User: A phenylalanine sits in the target's site, in a loop it shares with a cysteine, an aspartate and a histidine. The target is a cupredoxin family copper-binding protein from Rhodobacterales, and the binder is a nanobody.

Target sequence: MTTRRAFLAQSALGAAALAGLPRAAFAAGHQVTIQDFAFSPADLTVAAGDTVTFTNNDGAPHTATADGGAFDSGRMTRGMMSAITFETPGTYPYHCDFHPNMTGTITVT

Starting nanobody: QVQLQESGGGLVQAGGSLRLSCAASGSDISRYFTTWYRQAPGKQREWVATMSDDGETWYASSVEGRFTLSRDNAKNTVYLQMNSLKPEDTAVYYCNLGRGRADYWGQGTQVTVSS

Computed backbone of the complex, before any changes:
């Protein structure tokens, strides 16, 4: 029955072209810099699967610690980096565990 | 309720020394990161030094080698020993205790270094 081949070729070609792309090919890297006791950018929007790299440029140690516990960079001394991959959509307010007035937000779409 | 009292500020000649105290009540000071900040007139508040809960210390480059943090757990107090003071060290000095969402501040103590 050639009708089933034509149906599969038509539907598979359109769907395979869009659905066949690996999700990792759409992942992106983002940078948050810690300087002068502030996260920059303080508000950052990323897609699910994206990685955010926190870099501490201060002499003081800092963390990026989610208010709800979803992530924690751990202690970063001067020049240290921490990369965190965000898989689940949501809004993640965070702070420095050592200096709680340092705040930011990661929004995952 | 956690309260902080800074003390030990005053007027001193350049090259002199002062010791600031940050005394805590209502909680054990060693549970927190203790940070000293300072603010001079017309300037933004700046970081001076930090002591971790386990006693490790970090200093701003402008004070490293001249200022020393120490802690006396029996007195529930962190000290900032300030040696070789310069006129640019003139500021109000603030003590902060931070951990998680806990964020406690003292009222500040004035340090004035005359030339």

How do they meet?

Reply: All structures and binding effects here are computed predictions, not experimental findings. Numbering is sequential along each chain, with no antibody scheme.

That phenylalanine is target F98. In the binder's CDR1, F33 rests against it and target P61, while T35 hydrogen-bonds to target H99. Framework Y37 and W47 cover target F37. In CDR2, E56 and W58 meet target R75. In CDR3, R99 and R101 form salt bridges with target D97 and D67 respectively. Each candidate is compared with its parent, the best design so far.

User: Would you expect G98R, in the binder's CDR3, to destabilise the complex?

Reply: Yes, the complex is likely much less stable. The glycine only grazes target D97, F98 and P100, and with arginine there is no reliable pose. A long side chain may be hard to accommodate in this parent.

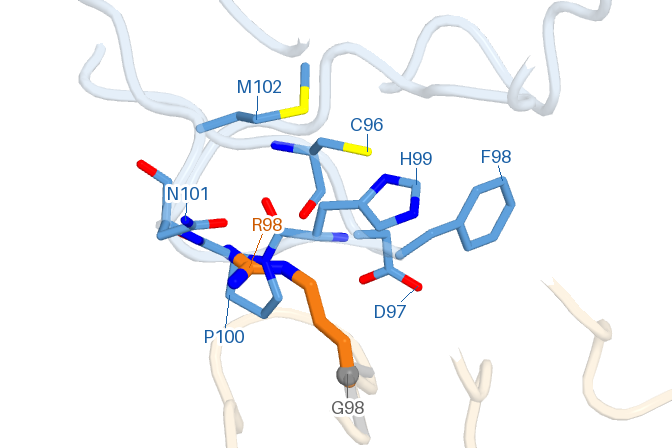
Binder G98R laid onto the parent's pose, with the old residue gray, the new one orange and target residues C96 through M102 blue. Throughout, dashed lines are the polar contacts of just the one model drawn; the text follows the consensus of the predictions, so the two can differ.

User: Does R101S in CDR3 improve binding, or is it a liability?

Reply: It's predicted to be a severe liability. The arginine pairs with target D67, whereas the serine candidate cannot be placed with confidence. Serine gives up both reach and positive charge, and either could matter.

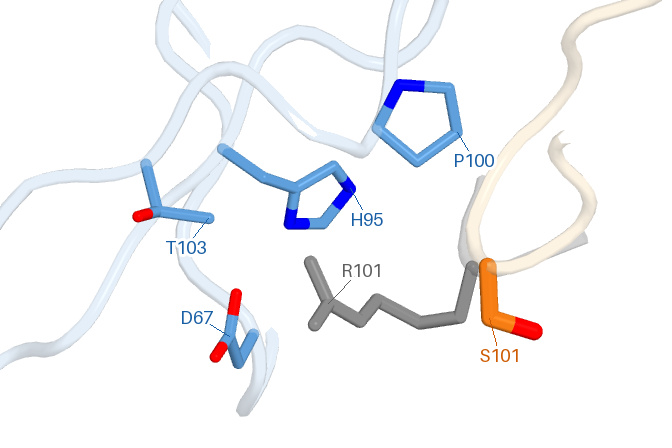
Binder R101S with target D67, H95, P100 and T103.

User: How does G98E affect the binder's recognition of the target?

Reply: Recognition is expected to suffer greatly. Glycine's light touch on the target loop gives way to an uncertain pose. Crowding is one possible cause, and repulsion between glutamate and target D97 is another.

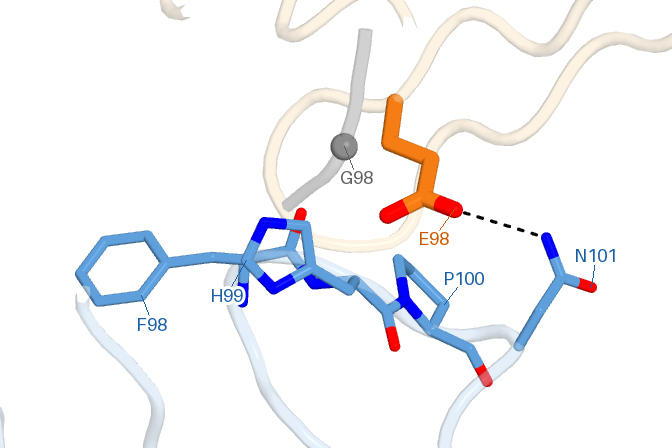
Binder G98E with target F98, H99, P100 and N101.

User: Does the candidate with T35N in CDR1 bind more tightly than the parent?

Reply: Yes, it is predicted to bind more tightly. Like threonine, asparagine hydrogen-bonds to target H99, but it also bonds to the backbone of target F98. Its amide can serve two partners, which plausibly helps. Binder F33 gains packing against target D97, and binder T50 against target F98, although binder G100 loses its backbone-to-backbone bond with target D97. T35N is carried forward.

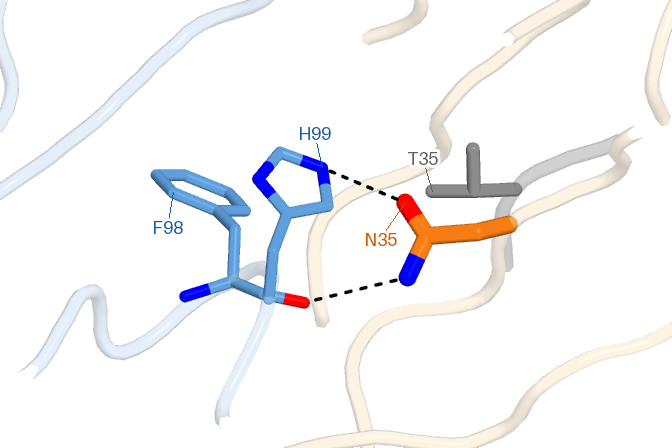
Binder T35N with target F98 and H99.

User: Claim: D103Q in CDR3 makes a better binder than the parent. Agree or disagree?

Reply: Disagree; it is modelled to bind worse. Glutamine keeps aspartate's packing against target P100 and adds a hydrogen bond to target N101, while binder R101 gains contact with target H95. These gains don't explain the decline, but the lost negative charge might.

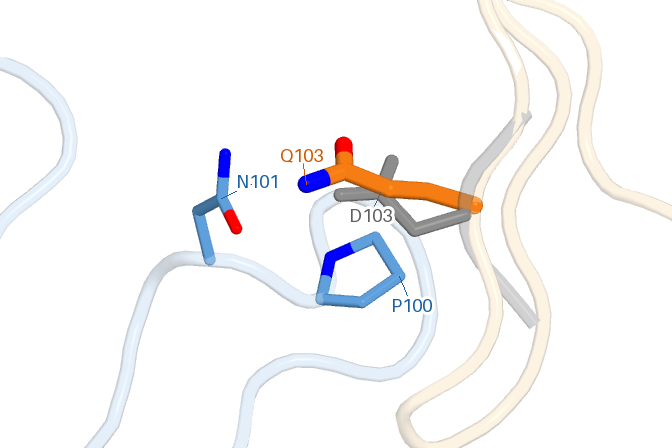
Binder D103Q with target P100 and N101.

User: Is the candidate with S52F in CDR2 expected to keep, gain or lose binding?

Reply: It is likely to lose a great deal. Serine just brushes target R75 and F98, and phenylalanine leaves no dependable pose. There is probably too little room for a ring.

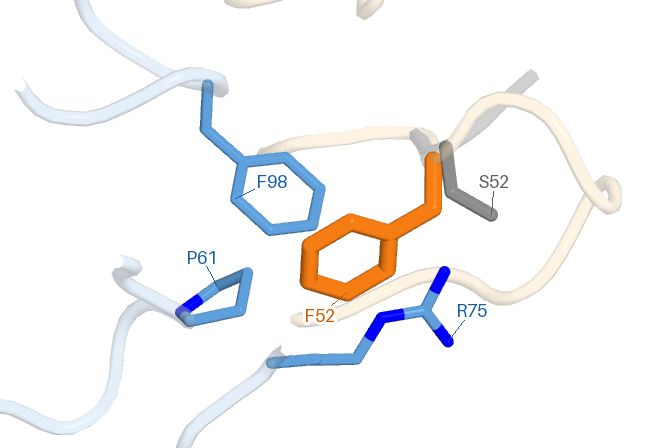
Binder S52F laid onto the parent's pose, with target P61, R75 and F98.

User: Would you expect binder D103E to destabilise the complex?

Reply: No, stability likely stays about the same, and the parent is retained. Glutamate still lies against target P100 and adds a hydrogen bond to target N101, while binder D53 gains a salt bridge with target R75. Glutamine makes the same local contacts yet fares worse, suggesting that charge counts for more here than the added bond.

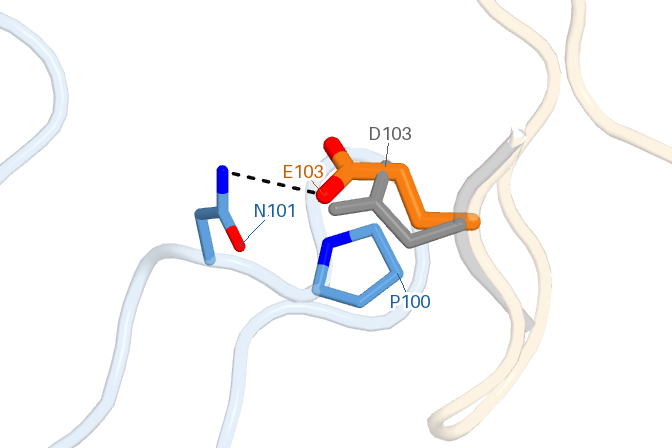
Binder D103E with target P100 and N101.

User: Is R99T in CDR3 an improvement or a liability?

Reply: It's a large predicted liability. In this parent, the arginine only skims target D97 and P100, and threonine skims P100 alone. Elsewhere, the backbone of binder G100 loses its hydrogen bond to target D97, and binder W58 loses its packing against target R75. The arginine may help position its neighbours.

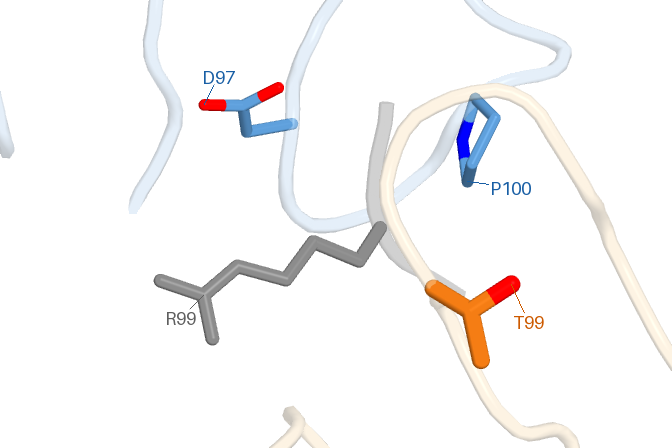
Binder R99T with target D97 and P100.

User: What does binder R99M do to recognition?

Reply: Predicted recognition suffers badly. Methionine keeps only a faint contact with target D97. The bond from binder G100 to that aspartate disappears again, as does a salt bridge from binder D54 to target R75. Since short and long neutral side chains both fall short, positive charge near target D97 may be what matters.

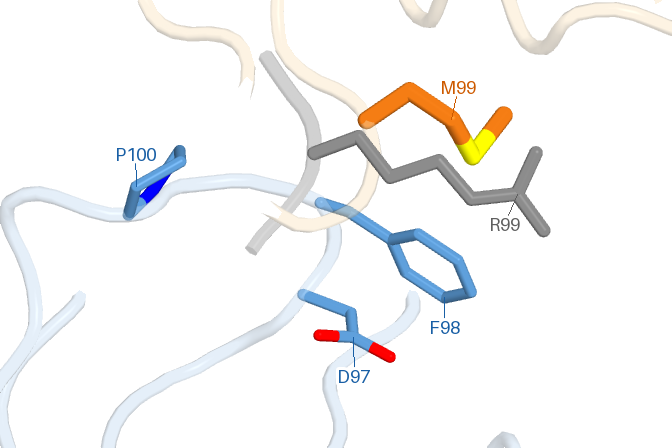
Binder R99M with target D97, F98 and P100.

User: Does the R101K candidate hold the target more tightly than the parent does?

Reply: No, about as tightly in the predictions, so binder R101 stays. Lysine loses the salt bridge to target D67 and finds no lasting contact, while binder D53 pairs with target R75. Taken with serine, this suggests that a long, positive side chain matters more than that particular bridge.

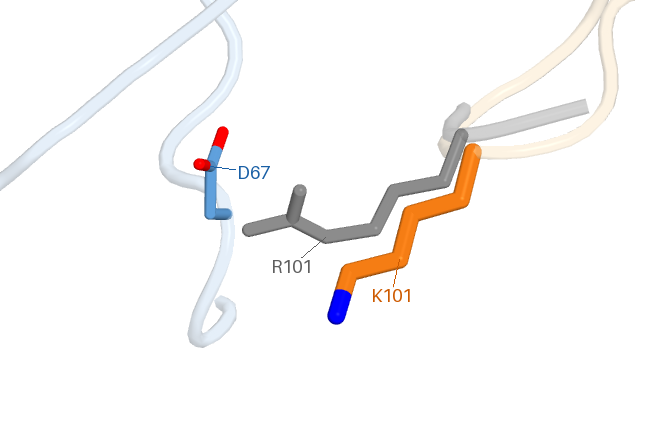
Binder R101K with target D67.

User: Claim: F33H in CDR1 gives a better binder than the parent. Agree or disagree?

Reply: Agree, it is predicted to bind far better. Histidine preserves phenylalanine's packing against target D97 and F98 and adds a hydrogen bond to D97. A polar ring seems well suited to an acid beside an aromatic residue. Binder S52, D53 and R101 also gain contacts with target F98, R75 and H95 respectively. F33H joins T35N in the parent.

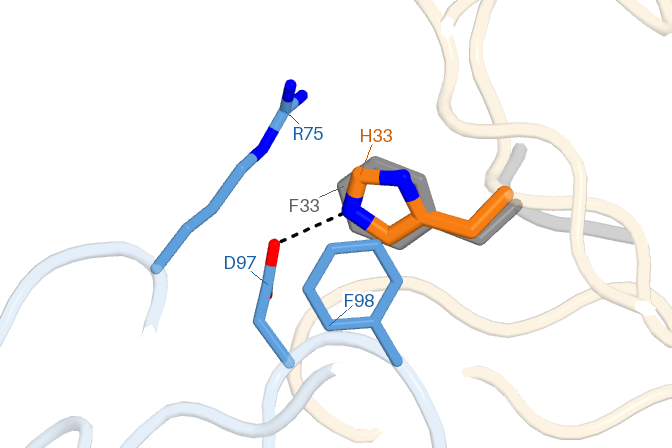
Binder F33H with target R75, D97 and F98.

User: On this parent, should G98R keep, gain or lose binding?

Reply: It is likely to gain binding. Where glycine hardly reaches the target, arginine lies along target D97, F98, H99 and P100 and hydrogen-bonds to the backbones of target C96 and H99. Binder T50 replaces N35 as a hydrogen-bond partner of target H99, and binder Y37 meets target P100, though some packing against target G59 and P61 is lost.

The same substitution is strongly disfavoured in the starting design, so T35N, F33H or both apparently let the arginine fit. G98R is carried forward.

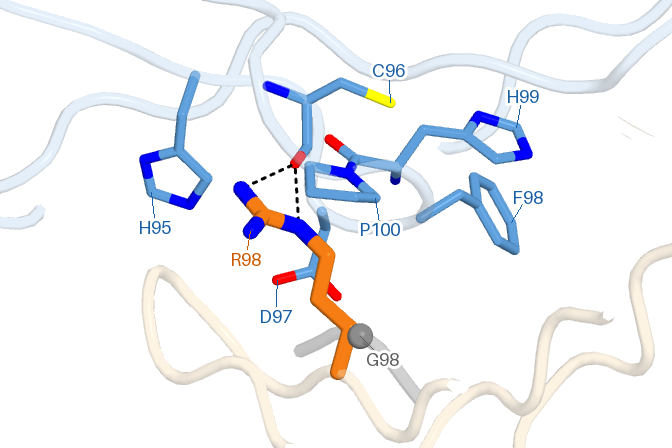
Binder G98R with target H95 through P100.

User: Would you expect binder N35Y to destabilise the complex?

Reply: Yes, it is likely destabilised by a wide margin. Tyrosine trades asparagine's bond to the target F98 backbone for one to the D97 backbone, and presses against target P100. The pose shifts: binder W47 leaves target F37 for H99, P100 and N101, and binder H33 loses its hold on target D97. The bulky ring probably forces this rearrangement.

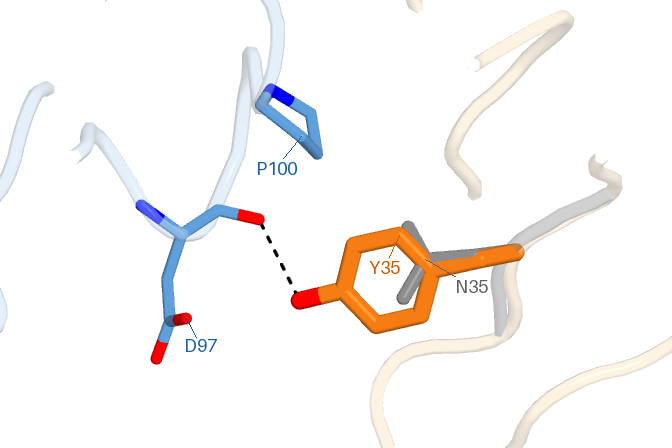
Binder N35Y with target D97 and P100, the parent laid onto the new pose.

User: Does binder R98K help binding, or is it a liability?

Reply: Neither; it's predicted to be about neutral, and the parent keeps arginine. Lysine retains the bond to the target C96 backbone and the packing against target F98, H99 and P100. It lacks arginine's bond to the target H99 backbone and its packing against D97, so those look dispensable.

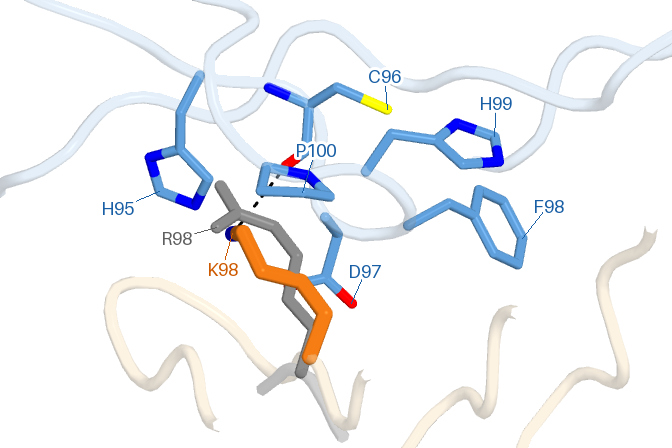
Binder R98K with target H95 through P100.

User: How well is the target recognised with N96R in CDR3?

Reply: Much less well, by prediction. Asparagine sits against target P100, while the arginine candidate has no convincing placement. Extra length or another positive charge may be unwelcome here.

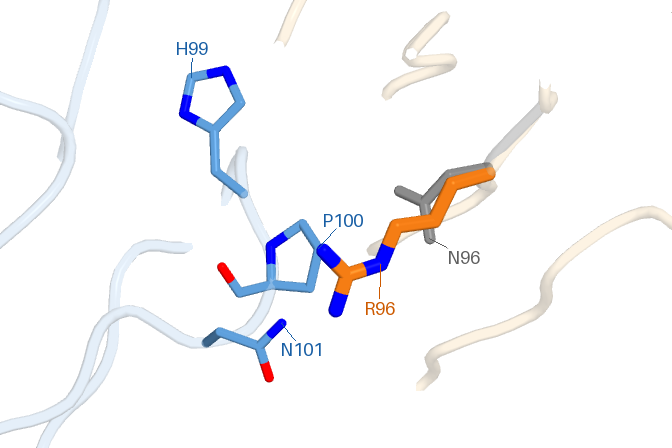
Binder N96R laid onto the parent's pose, with target H99, P100 and N101.

User: Does the S52Y candidate bind more tightly than the parent?

Reply: No, it is expected to bind far less tightly. Binder S52 now hydrogen-bonds to target R75, and tyrosine yields no trustworthy pose. Both aromatic substitutions fare poorly, with or without a hydroxyl, which points to size as the problem.

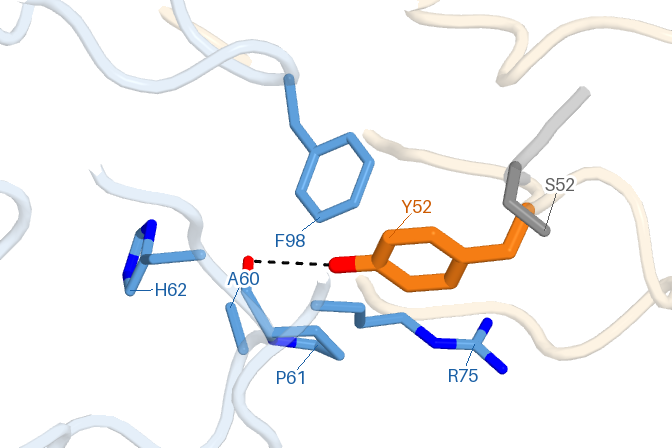
Binder S52Y with target A60, P61, H62, R75 and F98.

User: Claim: the N35Q candidate is a better binder than the parent. Agree or disagree?

Reply: Disagree; its computed binding is far worse. Glutamine bonds to the backbone of target D97 instead of F98. Binder H33, Y37 and T50 lose contacts with target D97, P100 and H99 respectively, despite gains elsewhere at target F98 and R75. One extra methylene seems enough to misplace the amide and disturb its neighbours.

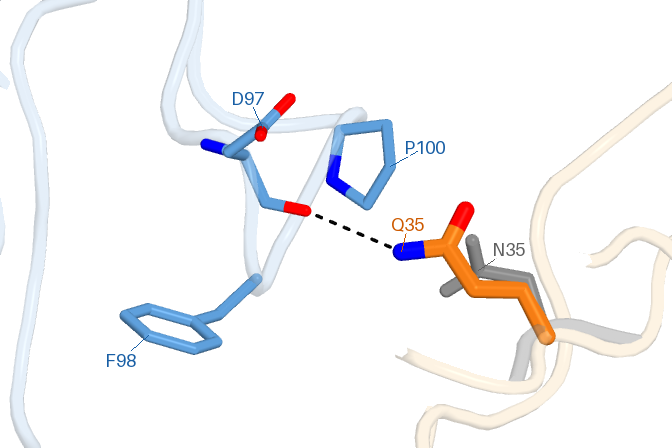
Binder N35Q with target D97, F98 and P100, the parent laid onto the new pose.

User: With W58I in CDR2, is binding likely kept, gained or lost?

Reply: Much of it is likely lost. Tryptophan spans target P61, R75 and T77, and with isoleucine the pose becomes uncertain. A smaller, branched side chain presumably cannot replace that broad, flat surface.

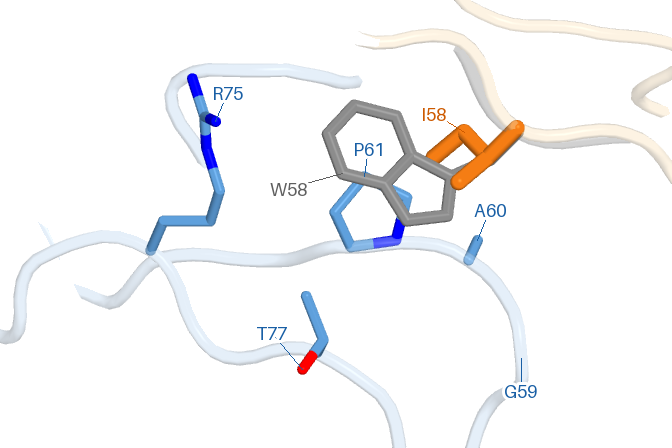
Binder W58I laid onto the parent's pose, with target G59, A60, P61, R75 and T77.

User: Which design is best overall?

Reply: The one carrying F33H, T35N and G98R. It is predicted to bind far better than the start, with a confidently modelled interface.

Final nanobody: QVQLQESGGGLVQAGGSLRLSCAASGSDISRYHTNWYRQAPGKQREWVATMSDDGETWYASSVEGRFTLSRDNAKNTVYLQMNSLKPEDTAVYYCNLRRGRADYWGQGTQVTVSS

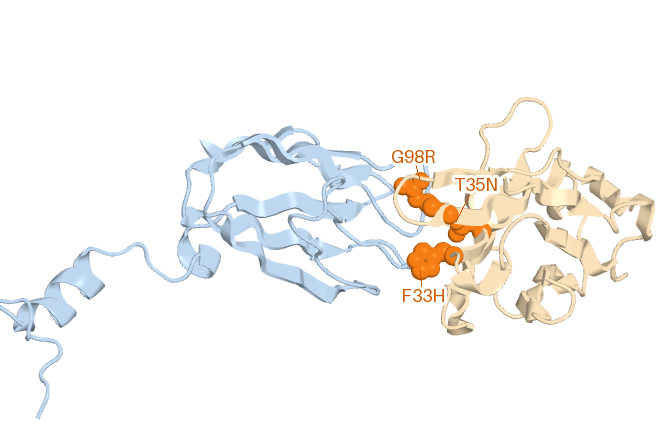
The whole final complex, with the target pale blue, the binder pale orange and the side chains that differ from the start as orange spheres.

User: What does this target want from a binder?

Reply: The predictions favour packing combined with well-placed hydrogen bonds along the target loop from C96 to P100. On the binder, that means histidine at 33 for target D97 and F98, and asparagine at 35 for the F98 backbone. With both present, arginine or lysine at binder position 98 can follow the loop and reach the target C96 backbone.

Around that core, they favour keeping binder W58 across target P61, R75 and T77, and a small side chain at binder position 52. Binder W47 against target F37, and binder D54 and E56 beside target R75, also form part of the interface, though no substitution tests them. In CDR3, the preference is for arginine at 99, a positive residue at 101 and an acidic one at 103.

The changes to avoid in the binder are aromatic rings at 52, side chains longer than asparagine at 35, arginine at 96, isoleucine at 58, and neutral replacements at 99, 101 or 103. Long, charged residues at 98 are also disfavoured while 33 and 35 keep their starting side chains.